The target was a PqqD family protein from the Streptomycetaceae, possibly a single domain of it. Its binding site combined a helical face, bearing leucines among polar and charged side chains, with a neighbouring strand and loops.

Target sequence: MNNPRARREGLRAKKTTDGRLAVYDEHTEQGHLLSPLSATVFHLADGTRTLTDLTEAATHTHPTADTTLIRLALTELNTAHLLDTPAQESPADG

The starting design was an 85-residue minibinder: NKKKLLERVFSFKFTLRAKAKKAKRRKAERRLKREKNRFVSRATSLLTKGGYEYDITEEEPEYDEEEGIVTLVVEVDIYKPVPLN

Co-folded model of the target and the binder:
């Protein structure tokens, strides 16, 4: 499993009042509103954490999270083009 | 006396947006629908393998003519059985 890394270049991000993250993609001129779990994963995915490490870190904020839900969050990020590693490689894709 | 109760553990809202002039609206809608279908297919596979129950609500694409933006929303409500003693 590769260590997921959220894309940082060409983006503007702003935290909303409910813990979500509004992300504007300067390349595509599209906005995305990430759920709180996906926002947490976006922040934590810096290329140094395995899926297991991401899950453990995310449970500090989201106690009910597990690897299934983290893979779902990564799937959202990948669909929104917010990962440096394309989705076809993700173990969640199989 | 054993029965299965479901507790909602996450609500996940997936929003896709694409900028499109009115003349290209339908093409943008089709692209977003393809991306949504890929997400839903993957999400349902993951949730089923993970032992989760879920409800997926898919909305029709909406077009904001003033901003030139197509928006498509999918909501995933995720449930886990509550163990009974």
């Amino acid at each position: 499993m590769n260590n997921p890394r959220a894309r940082r270049e060409g983006l503007r991000a702003k935290k909303t009042t409910d813990g979500r993250l509004a992300v504007y993609d300067e390349h595509t001129e599209q906005g995305h509103l990430l759920s709180p779990l996906s926002a947490t994963v976006f922040h934590l995915a810096d290329g140094t954490r395995t899926l297991t490490d991401l899950t453990e870190a995310a449970t500090h904020t989201h106690p009910t999270a597990d690897t299934t839900l983290i893979r779902l969050a990564l799937t959202e990020l990948n669909t929104a083009h917010l990962l440096d590693t394309p989705a076809q490689e993700s173990p969640a894709d199989g | 006396n054993k029965k299965k109760l479901l507790e909602r553990v996450f609500s996940f809202k997936f929003t896709l947006r694409a900028k499109a002039k009115k003349a290209k609206r339908r093409k943008a809608e089709r692209r977003l629908k393809r991306e949504k279908n890929r997400f839903v297919s993957r999400a349902t596979s993951l949730l089923t393998k993970g032992g989760y129950e879920y409800d997926i609500t898919e909305e029709e694409p909406e077009y904001d003519e003033e901003e030139g933006i197509v928006t498509l929303v999918v909501e995933v409500d995720i449930y886990k059985p509550v163990p009974l003693n």

All structures and effects on binding were predictions from evaluating modelled interfaces, and none was measured. Each mutant was built on the best design so far, the current lead, and compared with it.

The first mutant had asparagine in place of the binder's Phe10 and tyrosine in place of Phe39. Phe10, on the first strand, had rested against the target's Leu37, His62, Thr64, Ala65 and Leu69, and Phe39, on the helix, against its Leu72, Thr75 and Glu76. The pair outperformed the start in silico and became the current lead. Asn10 touched only Leu69, while Tyr39 added the target's Thr79. The binder's Val9 and Lys13 gained backbone hydrogen bonds to the target's Thr64 and Ser35, though Lys19 lost its salt bridge to the target's Glu29. Neither change could be credited separately.

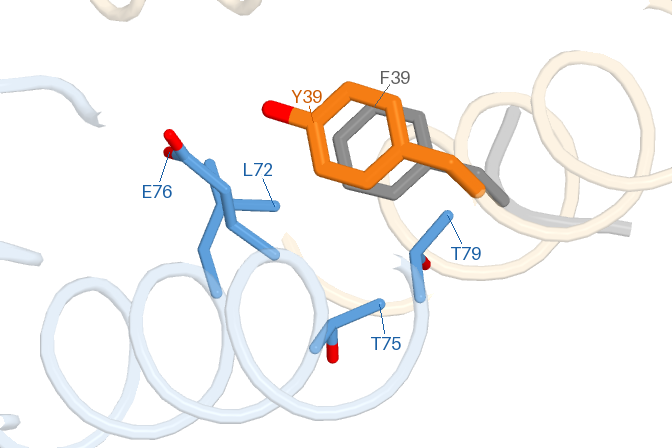
Tyrosine in place of Phe39 near the target's Leu72, Thr75, Glu76 and Thr79, with the old side chain gray, the new one orange and target residues blue. Only one of the repeated predictions is pictured each time, with dashes for its possible hydrogen bonds; the text follows the consensus of the predictions, so the two can differ.

Next came arginine in place of Phe12 and tyrosine in place of Arg31. Phe12, also on the first strand, had covered the target's Ser35, Leu37, Leu72 and Ala73; Arg31, on the helix, had grazed its Gln30. Predicted affinity decreased. Arg12 formed a salt bridge with the target's Glu76 and hydrogen bonds with Ser35 and Ser38, and Tyr31 bonded to its His81, but the backbone bonds from Val9 and Lys13 disappeared. The new polar contacts may not have repaid the cost of putting a charge among leucines.

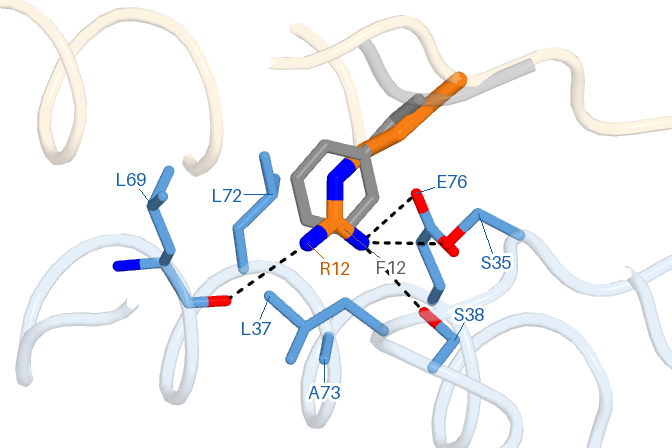
Arginine in place of Phe12, with the target's Ser35, Leu37, Ser38, Leu72 and Glu76.

Another mutant carried proline in place of Phe14 and glutamine in place of Glu35. From a binder loop, Phe14 had touched the target's Glu76, Thr79 and Ala80, while the helical Glu35 had hydrogen-bonded to its His81. This was a better predicted binder, and both changes were kept. Pro14 touched only Glu76, and Gln35 bonded to the backbone of Thr79. Proline may have stiffened the loop, or the neutral amide may have suited its surroundings better.

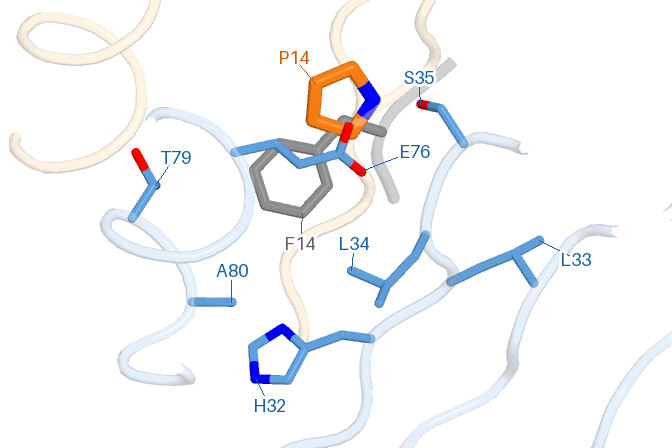
Proline in place of Phe14, beside the target's Glu76, Thr79 and Ala80.

Phenylalanine was then tried in place of Leu47, a helix residue lying against the target's Leu72. The mutant underperformed badly in silico. Phe47 still touched Leu72, so the contacts did not explain the drop; perhaps the rigid ring fitted the space poorly.

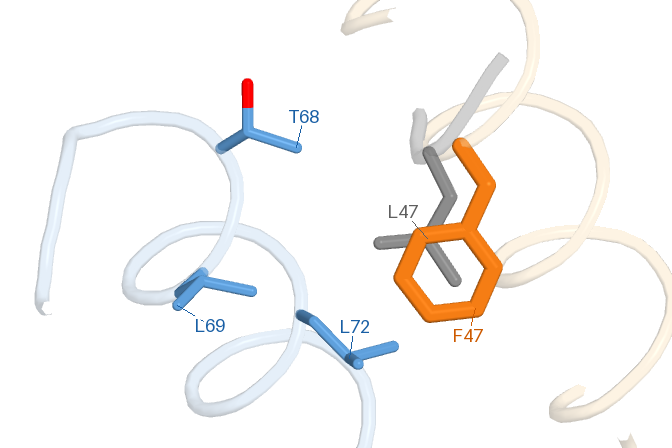
Phenylalanine in place of Leu47, near the target's Thr68, Leu69 and Leu72.

Tyrosine in place of Phe12 was paired with alanine in place of Pro14. The old residues had met the target's patch around Leu37 and Leu72 and its Glu76, respectively. Predicted affinity fell steeply. Tyr12 no longer reached Leu37 or Ala73, and Ala14 only brushed Glu76. A hydroxyl may have been unwelcome in that largely nonpolar patch, though a looser loop could also have contributed.

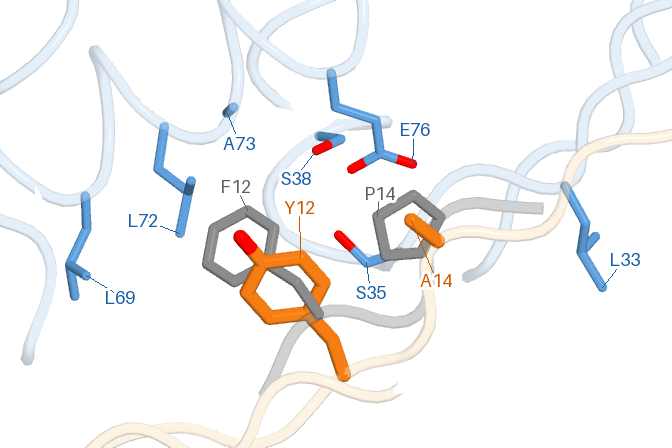
Tyrosine in place of Phe12 and alanine in place of Pro14, with the target's Ser35, Leu72, Ala73 and Glu76.

A single change put leucine in place of Tyr39, whose ring had lain across the target's Leu72, Thr75 and Glu76. The result was a much poorer predicted binder. Leu39 touched Thr75 and Thr79 but missed Leu72, and the binder's Phe12 slipped off the target's Ser35 and Leu37. The ring seemed to help seat the first strand as well as cover the target helix.

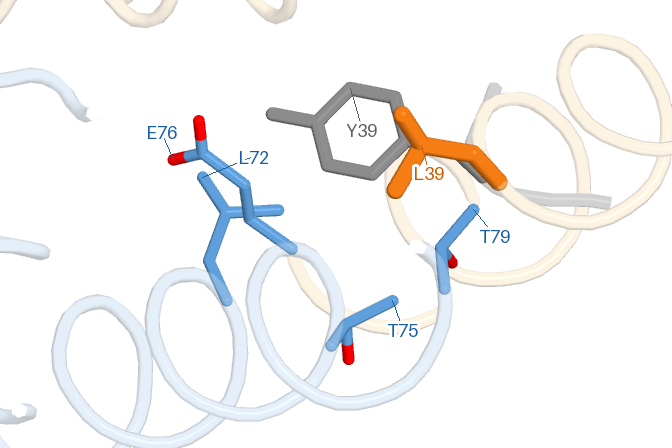
Leucine in place of Tyr39, facing the target's Leu72, Thr75, Glu76 and Thr79.

Methionine went in place of Asn10, which had touched only the target's Leu69. Predicted affinity increased, and this mutant became the current lead. Met10 contacted both Leu37 and Leu69 of the target. A flexible, nonpolar chain probably suited these leucines better than a short polar amide.

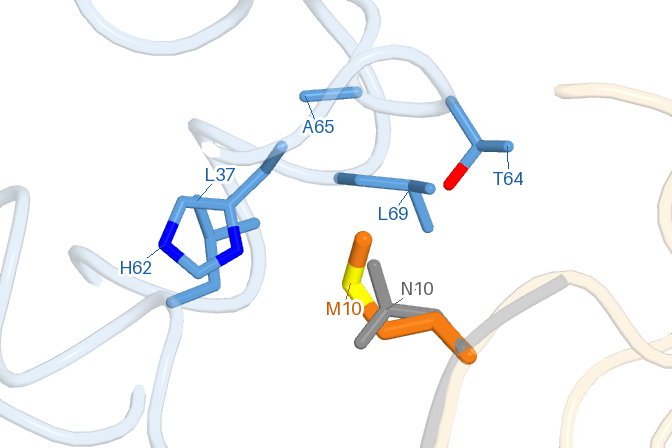
Methionine in place of Asn10, near the target's Leu37 and Leu69.

The following mutant had valine in place of Pro14, which had rested on the target's Glu76, and glutamine in place of Gly50, a helix residue just within reach of its Thr68. It underperformed by a wide margin in silico. Val14 kept Glu76 and Gln50 settled against Thr68, but the binder's Thr15 and Arg17 lost their backbone hydrogen bonds to the target's Leu33 and Gly31. Those bonds had paired the binder's second strand with the target's strand, and removing the adjacent proline may have disturbed that alignment.

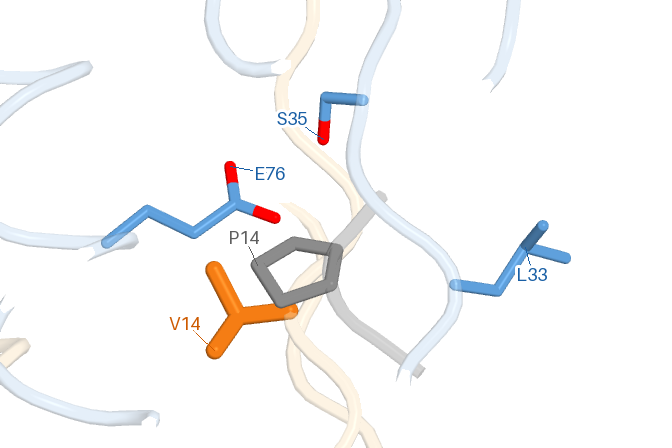
Valine in place of Pro14, with the target's Leu33, Ser35 and Glu76.

Threonine was placed instead of Tyr39, which in the current lead had spanned the target's Leu72, Thr75, Glu76 and Thr79. Predicted affinity dropped sharply. Thr39 scarcely reached Thr79, and the binder's Phe12 lost the target's Leu37 and Ala73. A hydroxyl on a short side chain was apparently no substitute for a broad ring.

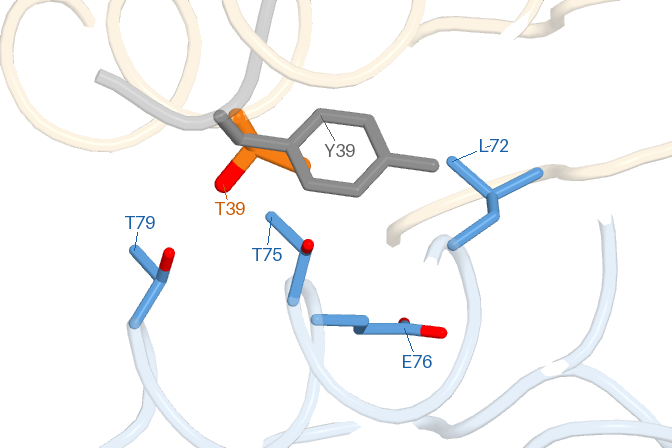
Threonine in place of Tyr39, opposite the target's Leu72, Thr75, Glu76 and Thr79.

Lysine in place of Leu47 came with proline in place of Tyr52. Leu47 had touched the target's Leu72; Tyr52, in a loop, had hydrogen-bonded to its Asp66 and leaned on Thr68 and Leu69. This was a far poorer predicted binder, and its position on the target could not be modelled reliably. No new contacts could therefore be assigned, but either a charge beside Leu72 or the loss of the ring might have been damaging.

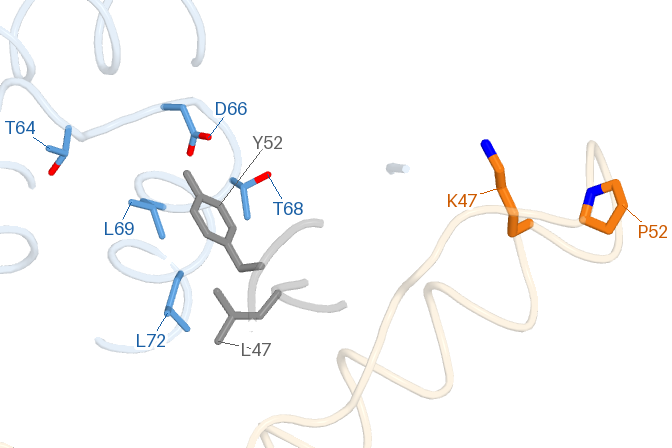
Proline in place of Tyr52 and lysine in place of Leu47, laid onto the earlier design's pose near the target's Asp66, Thr68, Leu69 and Leu72.

Glutamine in place of Lys19, a second-strand residue that had skimmed the target's Glu29, was combined with leucine in place of Tyr39, the ring over the target helix. The combination underperformed in silico. Gln19 remained marginal, Leu39 again missed Leu72, and Phe12 again left Ser35 and Leu37. Since leucine alone had already lowered predicted affinity, it was the likelier cause.

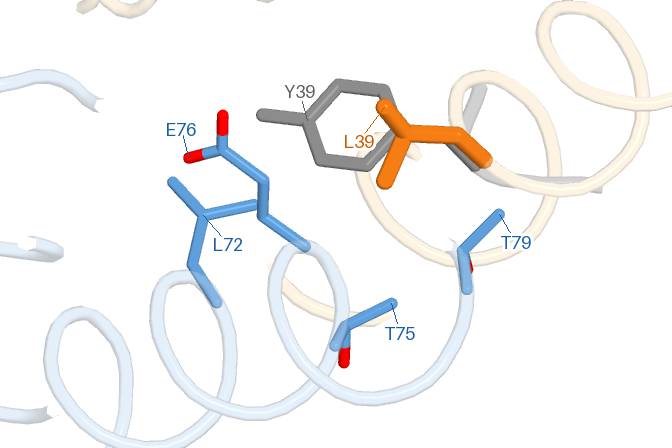
Leucine in place of Tyr39, shown with the target's Leu72, Thr75, Glu76 and Thr79.

Methionine was tested in place of Gln35, which had hydrogen-bonded to the target's Gln30 and the backbone of its Thr79. Predicted affinity was essentially unchanged, and the current lead kept glutamine. Met35 lay against Thr79 without either bond, suggesting that nonpolar contact could make up for them.

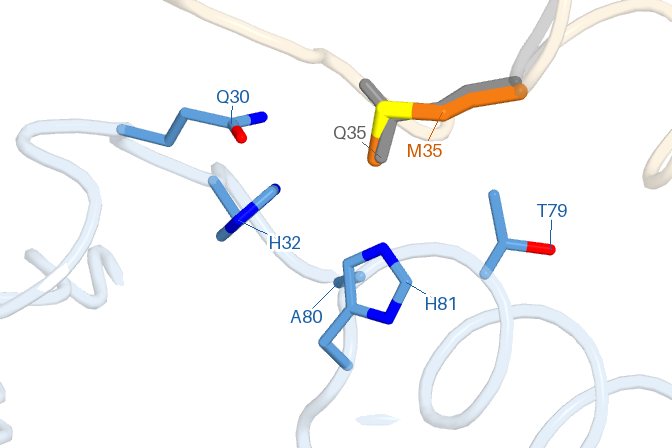
Methionine in place of Gln35, near the target's Gln30, Thr79 and His81.

With tyrosine in place of Met10, which had bridged the target's Leu37 and Leu69, predicted affinity decreased. Tyr10 touched the same leucines, while the binder's Arg31 lost a hydrogen bond to the target's Gln30. The local contacts offered no explanation, although methionine may have adapted to the surface more easily than a stiff ring.

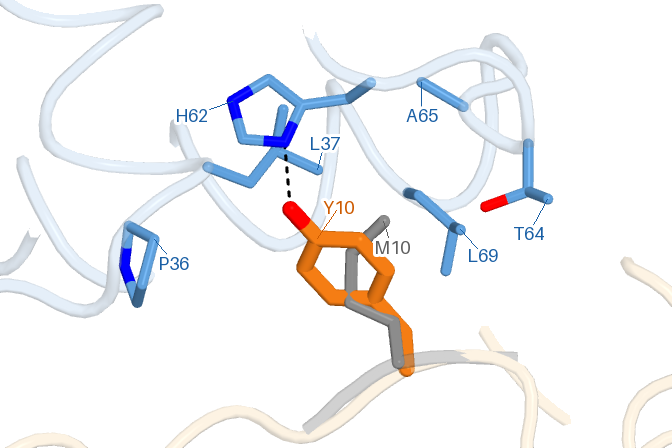
Tyrosine in place of Met10, beside the target's Leu37, Thr64 and Leu69.

One mutant combined glutamate in place of Gln35 with valine in place of Tyr39, exchanging the partner of the target's Gln30 and Thr79 and the ring over its Leu72. It underperformed heavily in silico. The binder shifted on the target, Glu35 found no stable partner, and Val39 hardly met Thr79. Phe12 once more lost Ser35 and Leu37. This resembled the other small residues at position 39, though the added charge may have contributed.

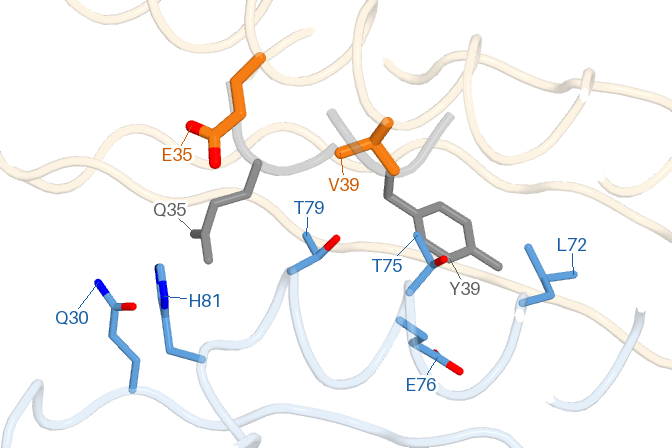
Valine in place of Tyr39 and glutamate in place of Gln35, with the target's Gln30, Leu72, Thr75 and Thr79.

Asparagine in place of Leu16 accompanied tyrosine in place of Gln35. Leu16, on the second strand, had lightly touched the target's Gly31 and His32, and Gln35 had bonded to its Gln30 and Thr79. A large decrease in predicted affinity followed. Asn16 made no lasting contact, Tyr35 lay against the target's Gln30 and His81, and the binder moved, taking Met10 off both leucines. The bulky ring may have displaced it, or Leu16 may have supported the binder's own fold.

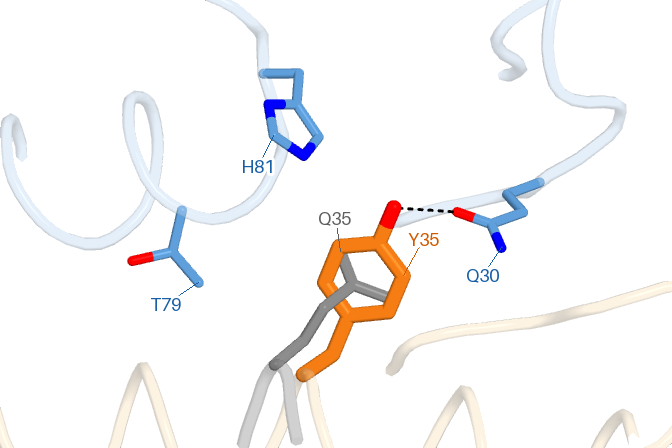
Tyrosine in place of Gln35, near the target's Gln30, Thr79 and His81.

Then came methionine in place of Leu46 and phenylalanine in place of Tyr52. The helical Leu46 had contacted the target's Arg71 and Leu72, and Tyr52 had bonded to its Asp66. The mutant was a poorer predicted binder. Met46 traded Leu72 for Thr75, while Phe52 kept the ring's packing but had no hydroxyl to offer Asp66. Either loss could have been responsible.

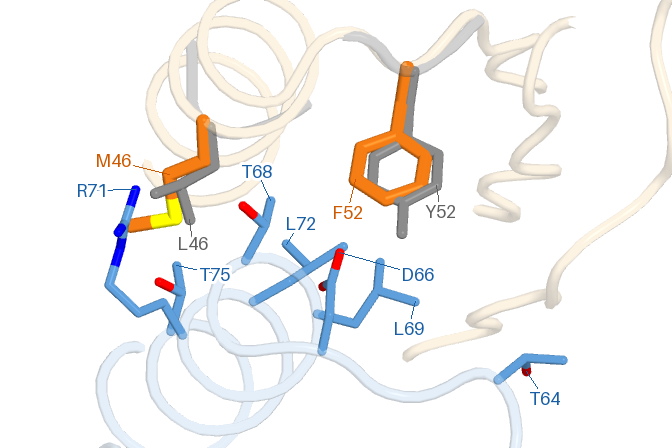
Phenylalanine in place of Tyr52 and methionine in place of Leu46, with the target's Asp66, Arg71, Leu72 and Thr75.

Serine in place of Lys13 was joined by alanine in place of Pro14. In this loop, Lys13 had made a backbone hydrogen bond to the target's Ser35, and Pro14 had touched its Glu76. The pair underperformed in silico. The bond vanished and both new residues only grazed the target. A more flexible loop was a plausible reason, although the proline was never replaced by itself.

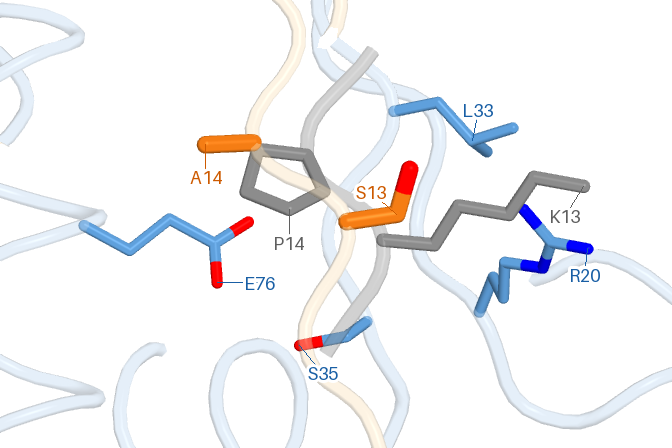
Serine in place of Lys13 and alanine in place of Pro14, near the target's Leu33, Ser35 and Glu76.

A further mutant had serine in place of Thr15 and glutamine in place of Arg42. Thr15 had paired with the backbone of the target's Leu33; Arg42, on the helix, had touched its Thr75 and sat near its like-charged Arg71. It was about as good a predicted binder as the current lead, and was not adopted. Ser15 preserved the pairing, which runs through the main chain, and Gln42 kept Thr75. Removing the possible repulsion brought no evident net gain.

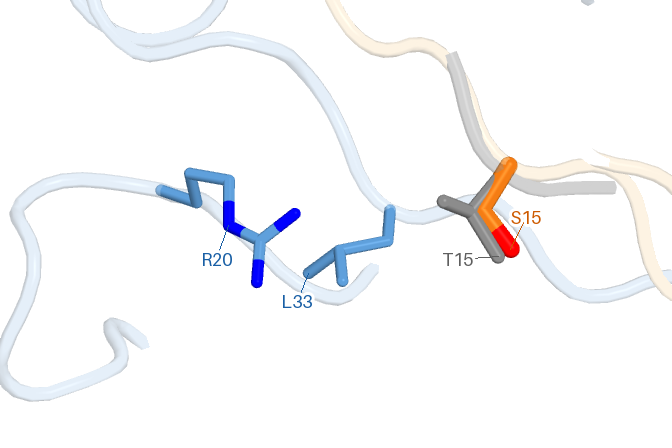
Serine in place of Thr15, beside the target's Arg20 and Leu33.

The best design overall carried methionine in place of Phe10, proline in place of Phe14, glutamine in place of Glu35 and tyrosine in place of Phe39. It far outperformed the start in silico, with a confidently modelled interface.

Its sequence was: NKKKLLERVMSFKPTLRAKAKKAKRRKAERRLKRQKNRYVSRATSLLTKGGYEYDITEEEPEYDEEEGIVTLVVEVDIYKPVPLN

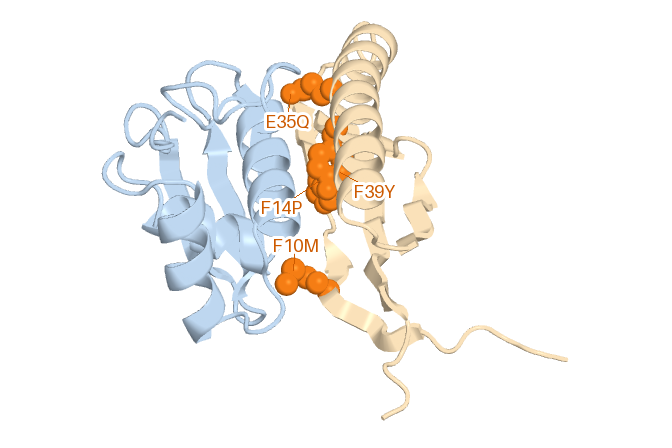
The whole final complex, with the target pale blue, the binder pale orange and side chains that differ from the start as orange spheres.

The predictions favored a binder that covered the target's Leu37, Leu69 and Leu72 with closely fitting nonpolar side chains: methionine at binder position 10, phenylalanine at 12 and leucine at 46 and 47. They favored tyrosine at 39, across the target helix from Leu72 to Thr79, and at 52, bonded to the target's Asp66. Proline at 14 was preferred, with backbone pairing from 15 and 17 to the target's Leu33 and Gly31, and position 35 accepted glutamine or methionine. The evidence for 12, 14, 46 and 52 came only from paired changes.

The predictions argued most clearly against smaller, nonaromatic residues at 39 and phenylalanine at 47, and more tentatively against charged or hydroxyl-bearing groups at 12. Added polar contacts did not raise predicted affinity when the binder's backbone bonds to the target were lost along the way.